Target, a NifU family protein from Actinomycetota: MSGRRQPDIESVVSALHPFSSGLEADGYTLQVGLADGEGLCVEIVAGPEACEDCLIPKEMFTQMIVSTLDSKGLAFERVTLVYPNDRN

Starting antibody Fv: VH: EVKLVESGGGLVKPGGSLKLSCAASGFNIDYYFMSWIRQTPEKRLEWVATILPDGSFQYYPDSVKGRFTISKDNARNTLYLQMSSLRSGDTALYYCTRKPILRPGFDVWGQGTTVTVSS VL: DVLMTQTPLSLPVSLGDQASISCRSSQSLLDSDGNTYLEWYLQKPGQSPKLLIYKASKRASGVPDRFSGSGSGTDFTLKISRVEAEDLGVYYCFQGRHLKPTFGSGTKLEIK

This is the structural model for those sequences.
Amino acid sequence: MSGRRQPDIESVVSALHPFSSGLEADGYTLQVGLADGEGLCVEIVAGPEACEDCLIPKEMFTQMIVSTLDSKGLAFERVTLVYPNDRN
Amino acid sequence: EVKLVESGGGLVKPGGSLKLSCAASGFNIDYYFMSWIRQTPEKRLEWVATILPDGSFQYYPDSVKGRFTISKDNARNTLYLQMSSLRSGDTALYYCTRKPILRPGFDVWGQGTTVTVSS
Amino acid sequence: DVLMTQTPLSLPVSLGDQASISCRSSQSLLDSDGNTYLEWYLQKPGQSPKLLIYKASKRASGVPDRFSGSGSGTDFTLKISRVEAEDLGVYYCFQGRHLKPTFGSGTKLEIK
Repeated sequence: MSGRRQPDIESVVSALHPFSSGLEADGYTLQVGLADGEGLCVEIVAGPEACEDCLIPKEMFTQMIVSTLDSKGLAFERVTLVYPNDRN
Repeated sequence: EVKLVESGGGLVKPGGSLKLSCAASGFNIDYYFMSWIRQTPEKRLEWVATILPDGSFQYYPDSVKGRFTISKDNARNTLYLQMSSLRSGDTALYYCTRKPILRPGFDVWGQGTTVTVSS
Repeated sequence: DVLMTQTPLSLPVSLGDQASISCRSSQSLLDSDGNTYLEWYLQKPGQSPKLLIYKASKRASGVPDRFSGSGSGTDFTLKISRVEAEDLGVYYCFQGRHLKPTFGSGTKLEIK
């Protein structure tokens, strides 16, 4: 990894807390992990009480996540957002 | 009770400046997208500005970009719109609105504050 | 920016009539998650806009079943099966699919 270090997961979780707090009210959990190629994966996990129709456009939410991370110096070269329905 | 109250509207000459305020009560603005939406005398609705829950990013349509600035004060639970270089086309009723992160729609609107730009 | 075109701009009706309002977007409102992010709002006189329909066809809480939305992609329709006096006002389509949200020009539903 020449010339660059990735932010740690704990810093990312802390930076995304406003989103994770808002998601929790609707029965969703936000999870983060590192992806191949030094990217970030953000997964939205539907809990048992998740609101069936409570989702916004993925592209829009992805841009908002990226903007939040950039503002806190936690930039990644790639951020992938995974919705619960993506696995169908 | 969830409530938004706008203030700071008035009559202003072209090229002038004005700062609108929106006091929120009954909820924490840090957990929502906060926006300004205006309604023109012709009854058109126009989105004007949005600020992200953590305040890190703001975005605008081209019609106001560079002239308007959305901001907020988390300690006072208050949203602002700083307007400059005002034009007659900016005459409108300005609504403060709340948008949940995941739920559809702007679910809370204030009563609006009127801005009139005339020579 | 995504242009939202509504027709008609004014729709005079008698109470009990069917009403149909069209909205066309300059870009697709379909997302990769399979949803179409088109909304309809009603603004009654002296009130702020209220959400009627989201995701093109889903009624918001408390909205009577005489309201129905349809369409996909770029062409959308709101239908009212039997117009009542409380339905009068200005209807707006709205897209929230793209980062910069936009409203249609509005359709005034009014008595003949």

The target site includes two helical stretches, around Pro18 to Asp26 and Lys58 to Ser71, and a loop carrying Asp53 to Pro57. It mixes hydrophobic residues such as Phe19, Phe61 and Met64 with the acids Asp26, Asp53 and Glu59.

All structures and binding outcomes here are computed, not measured. Numbering runs sequentially along each chain.

## Candidate 1

Q: Heavy-chain Tyr31 rests against target Pro18 and Ser21, and light-chain Lys55 hydrogen-bonds to the target's Asp53 backbone. Is changing tyrosine 31 to proline and lysine 55 to phenylalanine beneficial, detrimental or neutral?

A: Detrimental, by prediction. No reliable bound structure emerges, and this pairing cannot separate the two effects.

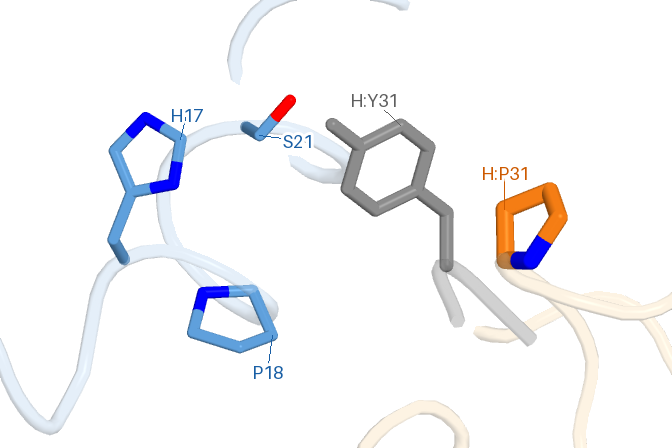
Heavy-chain tyrosine 31 (gray) to proline (orange), with target His17, Pro18 and Ser21 (blue). Here and below, any dashes link polar atoms that lie close in one sampled model; the text goes by what most predictions agree on, which may be fewer bonds.

## Candidate 2

Q: What is light-chain lysine 55 to phenylalanine, at that Asp53 contact, likely to do alone?

A: Likely diminish binding. The complex is again uncertain, but a nonpolar ring probably suits this acidic spot poorly, having no hydrogen bond to donate.

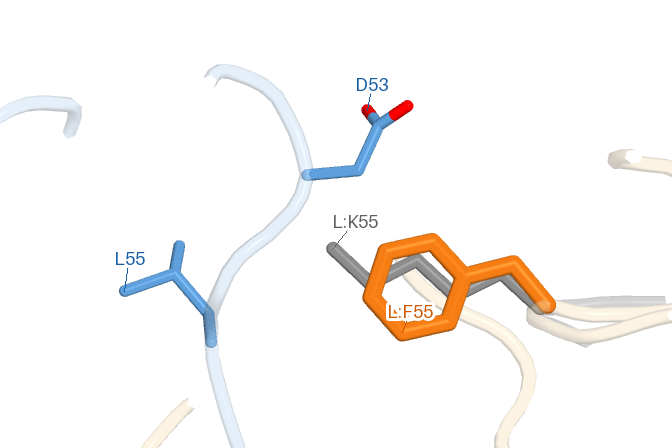
Light-chain lysine 55 to phenylalanine, with target Asp53 and Leu55.

## Candidate 3

Q: Heavy-chain Phe57 lies against target Ser67. Would phenylalanine 57 to glutamine be an upgrade?

A: Yes, a predicted upgrade, and it becomes the working design. Glutamine keeps the contact, while light-chain Lys55 gains a salt bridge to target Asp53. An amide may suit the polar serine better than a ring does.

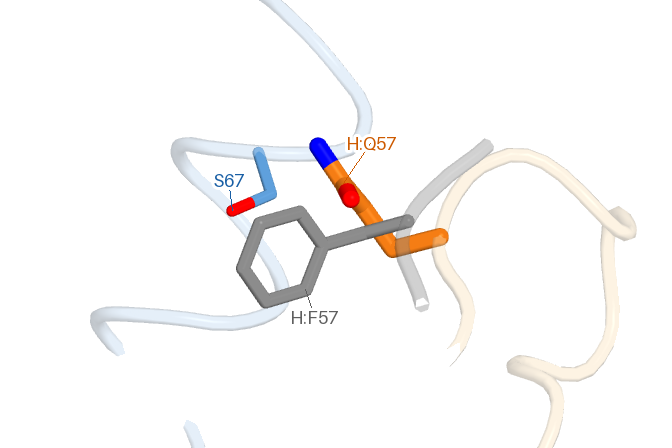
Heavy-chain phenylalanine 57 to glutamine, with target Ser67.

## Candidate 4

Q: Heavy-chain Tyr31 contacts target Pro18, Ser21 and Gly22, and light-chain Tyr37 contacts target Ile56 and Pro57. Is tyrosine 31 to arginine plus tyrosine 37 to lysine beneficial, detrimental or neutral?

A: Strongly detrimental in the prediction, with no dependable pose. Flexible cations probably replace aromatic packing poorly, though either change could be responsible.

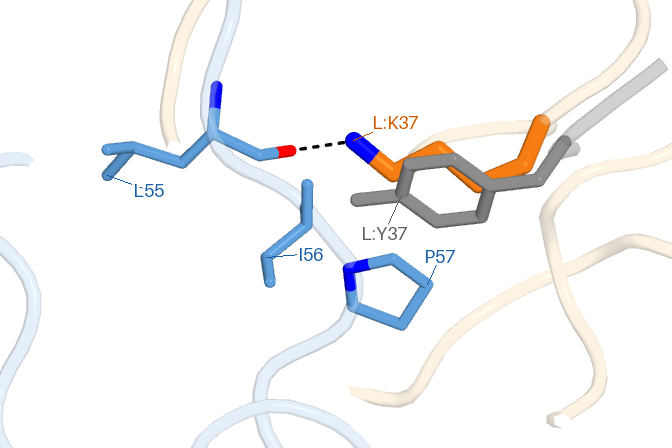
Light-chain tyrosine 37 to lysine, with target Leu55, Ile56 and Pro57.

## Candidate 5

Q: Light-chain Leu99 grazes target Met60, Gln63 and Met64. What is leucine 99 to phenylalanine likely to do to binding?

A: Likely diminish it. The ring finds no lasting target contact, so it may fit poorly in these surroundings.

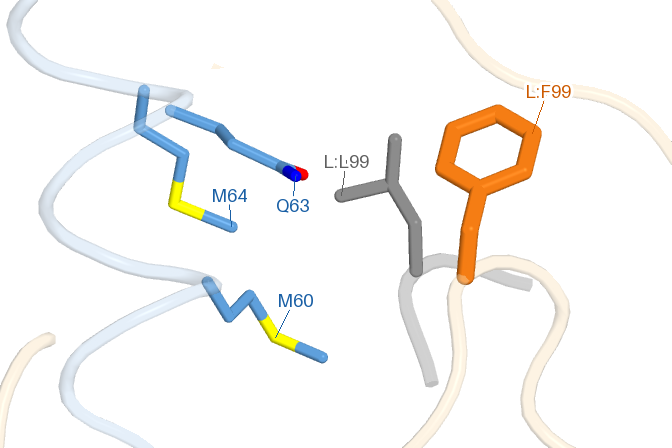
Light-chain leucine 99 to phenylalanine, with target Met60, Gln63 and Met64.

## Candidate 6

Q: Light-chain Gly96 just reaches target Pro57 and Met60. Would glycine 96 to glutamate be an upgrade?

A: No, a large predicted downgrade, leaving the binding mode uncertain. There may be little room for a side chain, especially a charged one beside nonpolar residues.

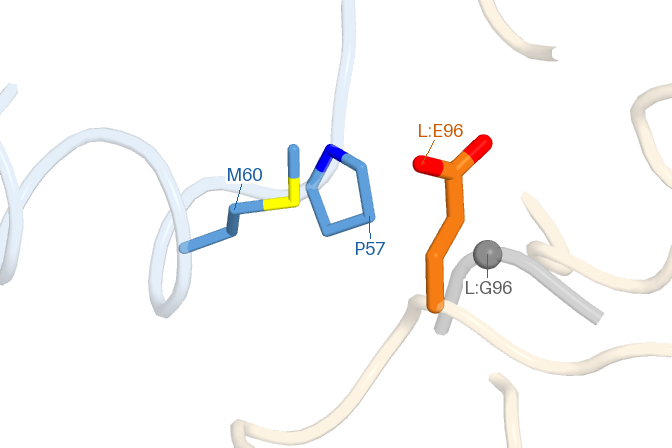
Light-chain glycine 96 to glutamate, with target Pro57 and Met60.

## Candidate 7

Q: Light-chain Leu99 brushes target Met60, Gln63 and Met64. Is leucine 99 to glutamine beneficial, detrimental or neutral?

A: Strongly detrimental, as computed. No trustworthy complex results, but the methionines plausibly favor a side chain with more hydrocarbon surface.

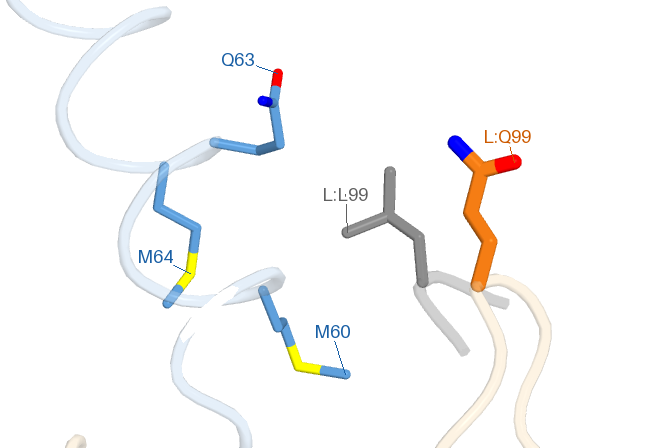
Light-chain leucine 99 to glutamine, with target Met60, Gln63 and Met64.

## Candidate 8

Q: Heavy-chain Ser56 hydrogen-bonds to target Thr68. What is serine 56 to isoleucine likely to do to binding?

A: Enhance it greatly, the prediction says, and this becomes the working design. Isoleucine only skims target Ser71, but heavy-chain Asp54 now hydrogen-bonds to target Thr68, and heavy-chain Gln57 to the target's Met64 backbone. The gain may come from these resettled neighbors, despite some contacts lost elsewhere.

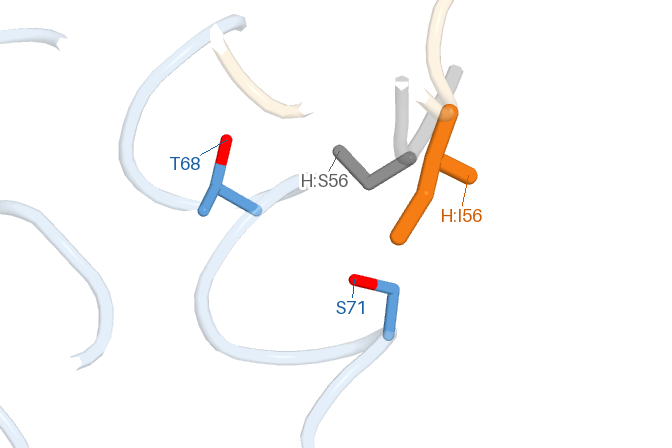
Heavy-chain serine 56 to isoleucine, with target Thr68 and Ser71.

## Candidate 9

Q: Light-chain Asp33 lightly touches target Pro57 and Lys58, and light-chain Leu99 now sits against target Met60 and Met64. Would aspartate 33 to glutamine plus leucine 99 to lysine be an upgrade?

A: No, more of a wash in the prediction, and neither is kept. Gln33 grazes target Lys58, and Lys99 grazes target Met60. Lysine's long hydrocarbon stem may partly stand in for leucine.

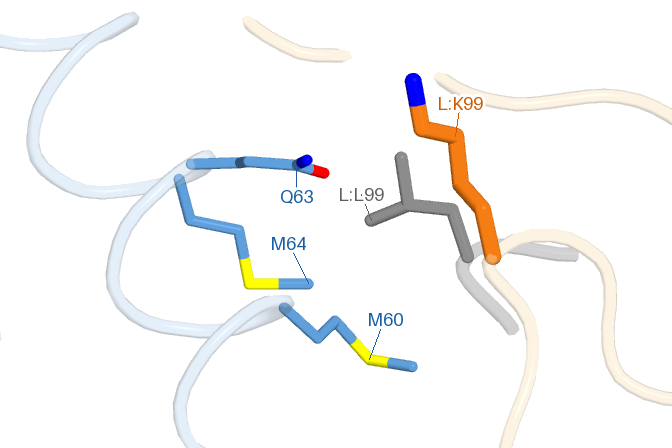
Light-chain leucine 99 to lysine, with target Met60, Gln63 and Met64.

## Candidate 10

Q: Light-chain Arg97 forms a salt bridge with target Glu59. Is arginine 97 to leucine beneficial, detrimental or neutral?

A: Neutral, as modelled, so arginine stays. Leucine settles against target Pro57, perhaps offsetting the lost charge pair.

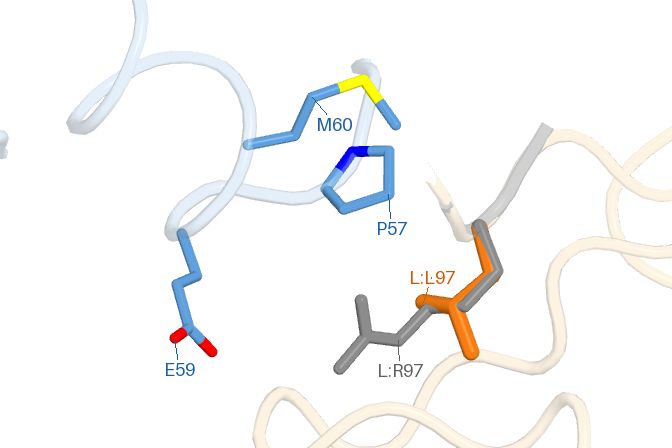
Light-chain arginine 97 to leucine, with target Pro57, Glu59 and Met60.

## Candidate 11

Q: Heavy-chain Asp30 skims target Pro18, and heavy-chain Pro53 presses against target Pro18 and Phe19. What are aspartate 30 to leucine and proline 53 to glycine likely to do together?

A: Likely diminish binding sharply. Leu30 meets target Pro18, but Gly53 loses target Phe19, and heavy-chain Asp54 releases target Thr68. Glycine may loosen the loop, although neither change is tested alone.

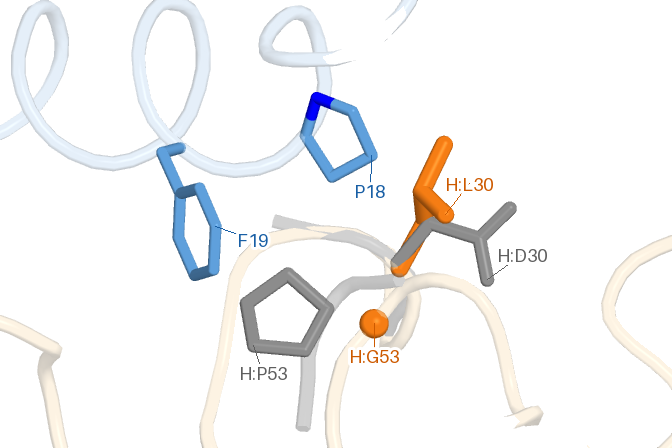
Heavy-chain proline 53 to glycine and aspartate 30 to leucine, with target Pro18 and Phe19.

## Candidate 12

Q: Heavy-chain Leu102 nestles among target Leu23, Tyr28, Leu55, Ile56 and Phe61, while light-chain Leu99 contacts target Met60 and Met64. Would leucine 102 to glycine plus leucine 99 to phenylalanine be an upgrade?

A: Yes, a predicted upgrade, and both enter the working design. The Gly102 backbone hydrogen-bonds to target Asp26, Phe99 covers target Met60, Gln63 and Met64, and light-chain Asp31 gains contacts along target Pro57 to Glu59. Phe99 alone hurt earlier, so its fit may depend on heavy-chain Gly102 or Ile56.

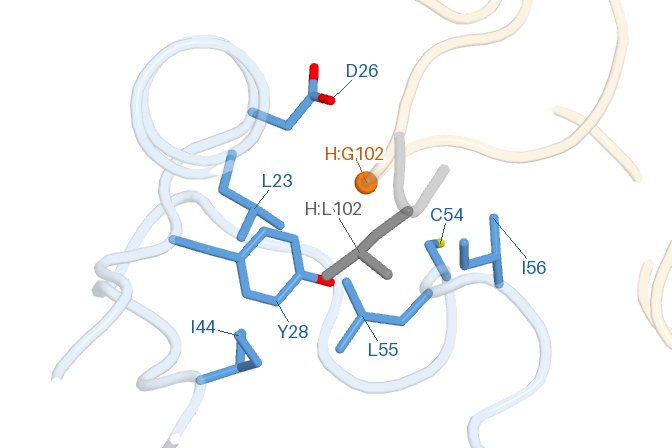
Heavy-chain leucine 102 to glycine, with target residues including Leu23, Asp26, Tyr28 and Leu55.

## Candidate 13

Q: Heavy-chain Asp30 has a glancing contact with target Pro18. Is aspartate 30 to serine beneficial, detrimental or neutral?

A: Neutral, by prediction, and it is not kept. Serine's contact is equally faint, suggesting a peripheral position.

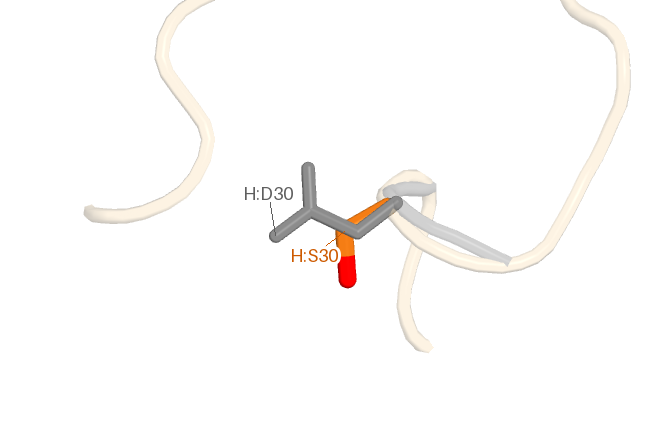
Heavy-chain aspartate 30 to serine, with no target residue close enough to draw.

## Candidate 14

Q: Light-chain Ser32 touches and hydrogen-bonds to target Glu59. What is serine 32 to glycine likely to do to binding?

A: Likely nothing, so serine stays. Glycine makes no consistent contact, and its neighbors lose some of theirs. New heavy-chain packing against target Met64 and Thr68 may compensate.

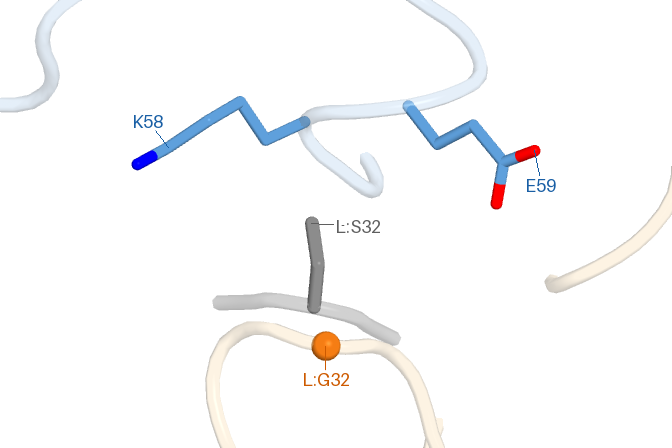
Light-chain serine 32 to glycine, with target Lys58 and Glu59.

## Candidate 15

Q: Heavy-chain Ile101 fits against target Phe19, Gly22, Leu23 and Phe61. Would isoleucine 101 to valine be an upgrade?

A: No, a predicted wash, and isoleucine stays. Valine keeps all these partners but Phe19, which heavy-chain Phe33 picks up, perhaps covering the loss.

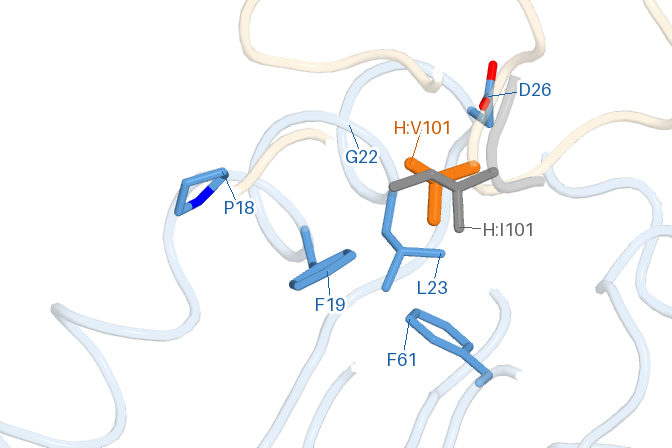
Heavy-chain isoleucine 101 to valine, with target residues including Phe19, Gly22, Leu23 and Phe61.

## Candidate 16

Q: Heavy-chain Pro53 contacts target Pro18 and Phe19, and the heavy-chain Gly102 backbone hydrogen-bonds to target Asp26. Is proline 53 to serine plus glycine 102 to glutamate beneficial, detrimental or neutral?

A: Strongly detrimental, as computed, with no convincing bound arrangement. Lost proline packing, repulsion from target Asp26, or both could explain it.

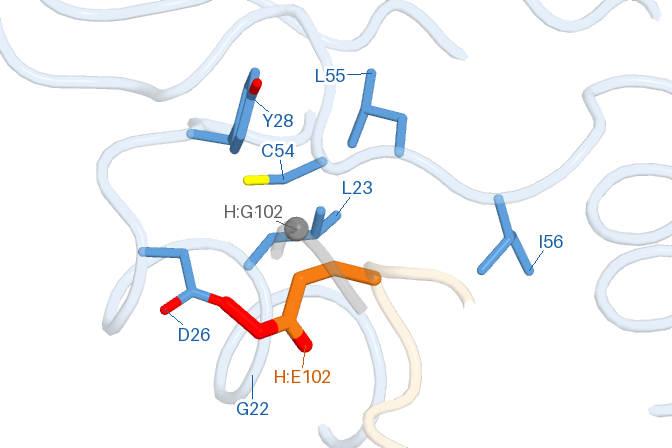
Heavy-chain glycine 102 to glutamate, with target residues including Leu23, Asp26, Tyr28 and Leu55.

## What this target wants

Candidate 12 is the best design, predicted to bind far better than the start. Its new residues are heavy-chain Ile56, Gln57 and Gly102 and light-chain Phe99.

Final sequence: VH: EVKLVESGGGLVKPGGSLKLSCAASGFNIDYYFMSWIRQTPEKRLEWVATILPDGIQQYYPDSVKGRFTISKDNARNTLYLQMSSLRSGDTALYYCTRKPIGRPGFDVWGQGTTVTVSS VL: DVLMTQTPLSLPVSLGDQASISCRSSQSLLDSDGNTYLEWYLQKPGQSPKLLIYKASKRASGVPDRFSGSGSGTDFTLKISRVEAEDLGVYYCFQGRHFKPTFGSGTKLEIK

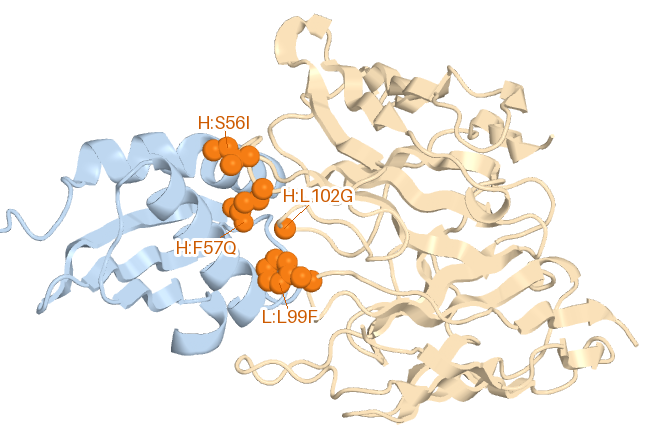
The final complex, with the target pale blue, the binder pale orange and changed side chains as orange spheres.

The predictions favor nonpolar packing along the target's helices: heavy-chain Tyr31 and Pro53 near target Pro18, and isoleucine or valine at heavy-chain 101 against target Leu23 and Phe61. Light-chain Tyr37 similarly covers target Ile56 and Pro57. The clearest individual gains come from heavy-chain Ile56 and Gln57, with hydrogen bonds forming around target Met64 and Thr68. Heavy-chain Gly102 and light-chain Phe99 are supported only as a pair.

In the modelled interface, heavy-chain Arg103 meets target Asp26, and light-chain Lys55 and Lys58 meet target Asp53, though of these only Lys55 is tested. Heavy-chain 30 tolerates serine, light-chain 32 glycine, and light-chain 97 leucine.

The predictions disfavor light-chain phenylalanine at 55, glutamate at 96 and glutamine at 99. They also disfavor every candidate that replaces heavy-chain Tyr31, heavy-chain Pro53 or light-chain Tyr37, or puts glutamate at heavy-chain 102, although that evidence comes entirely from paired changes.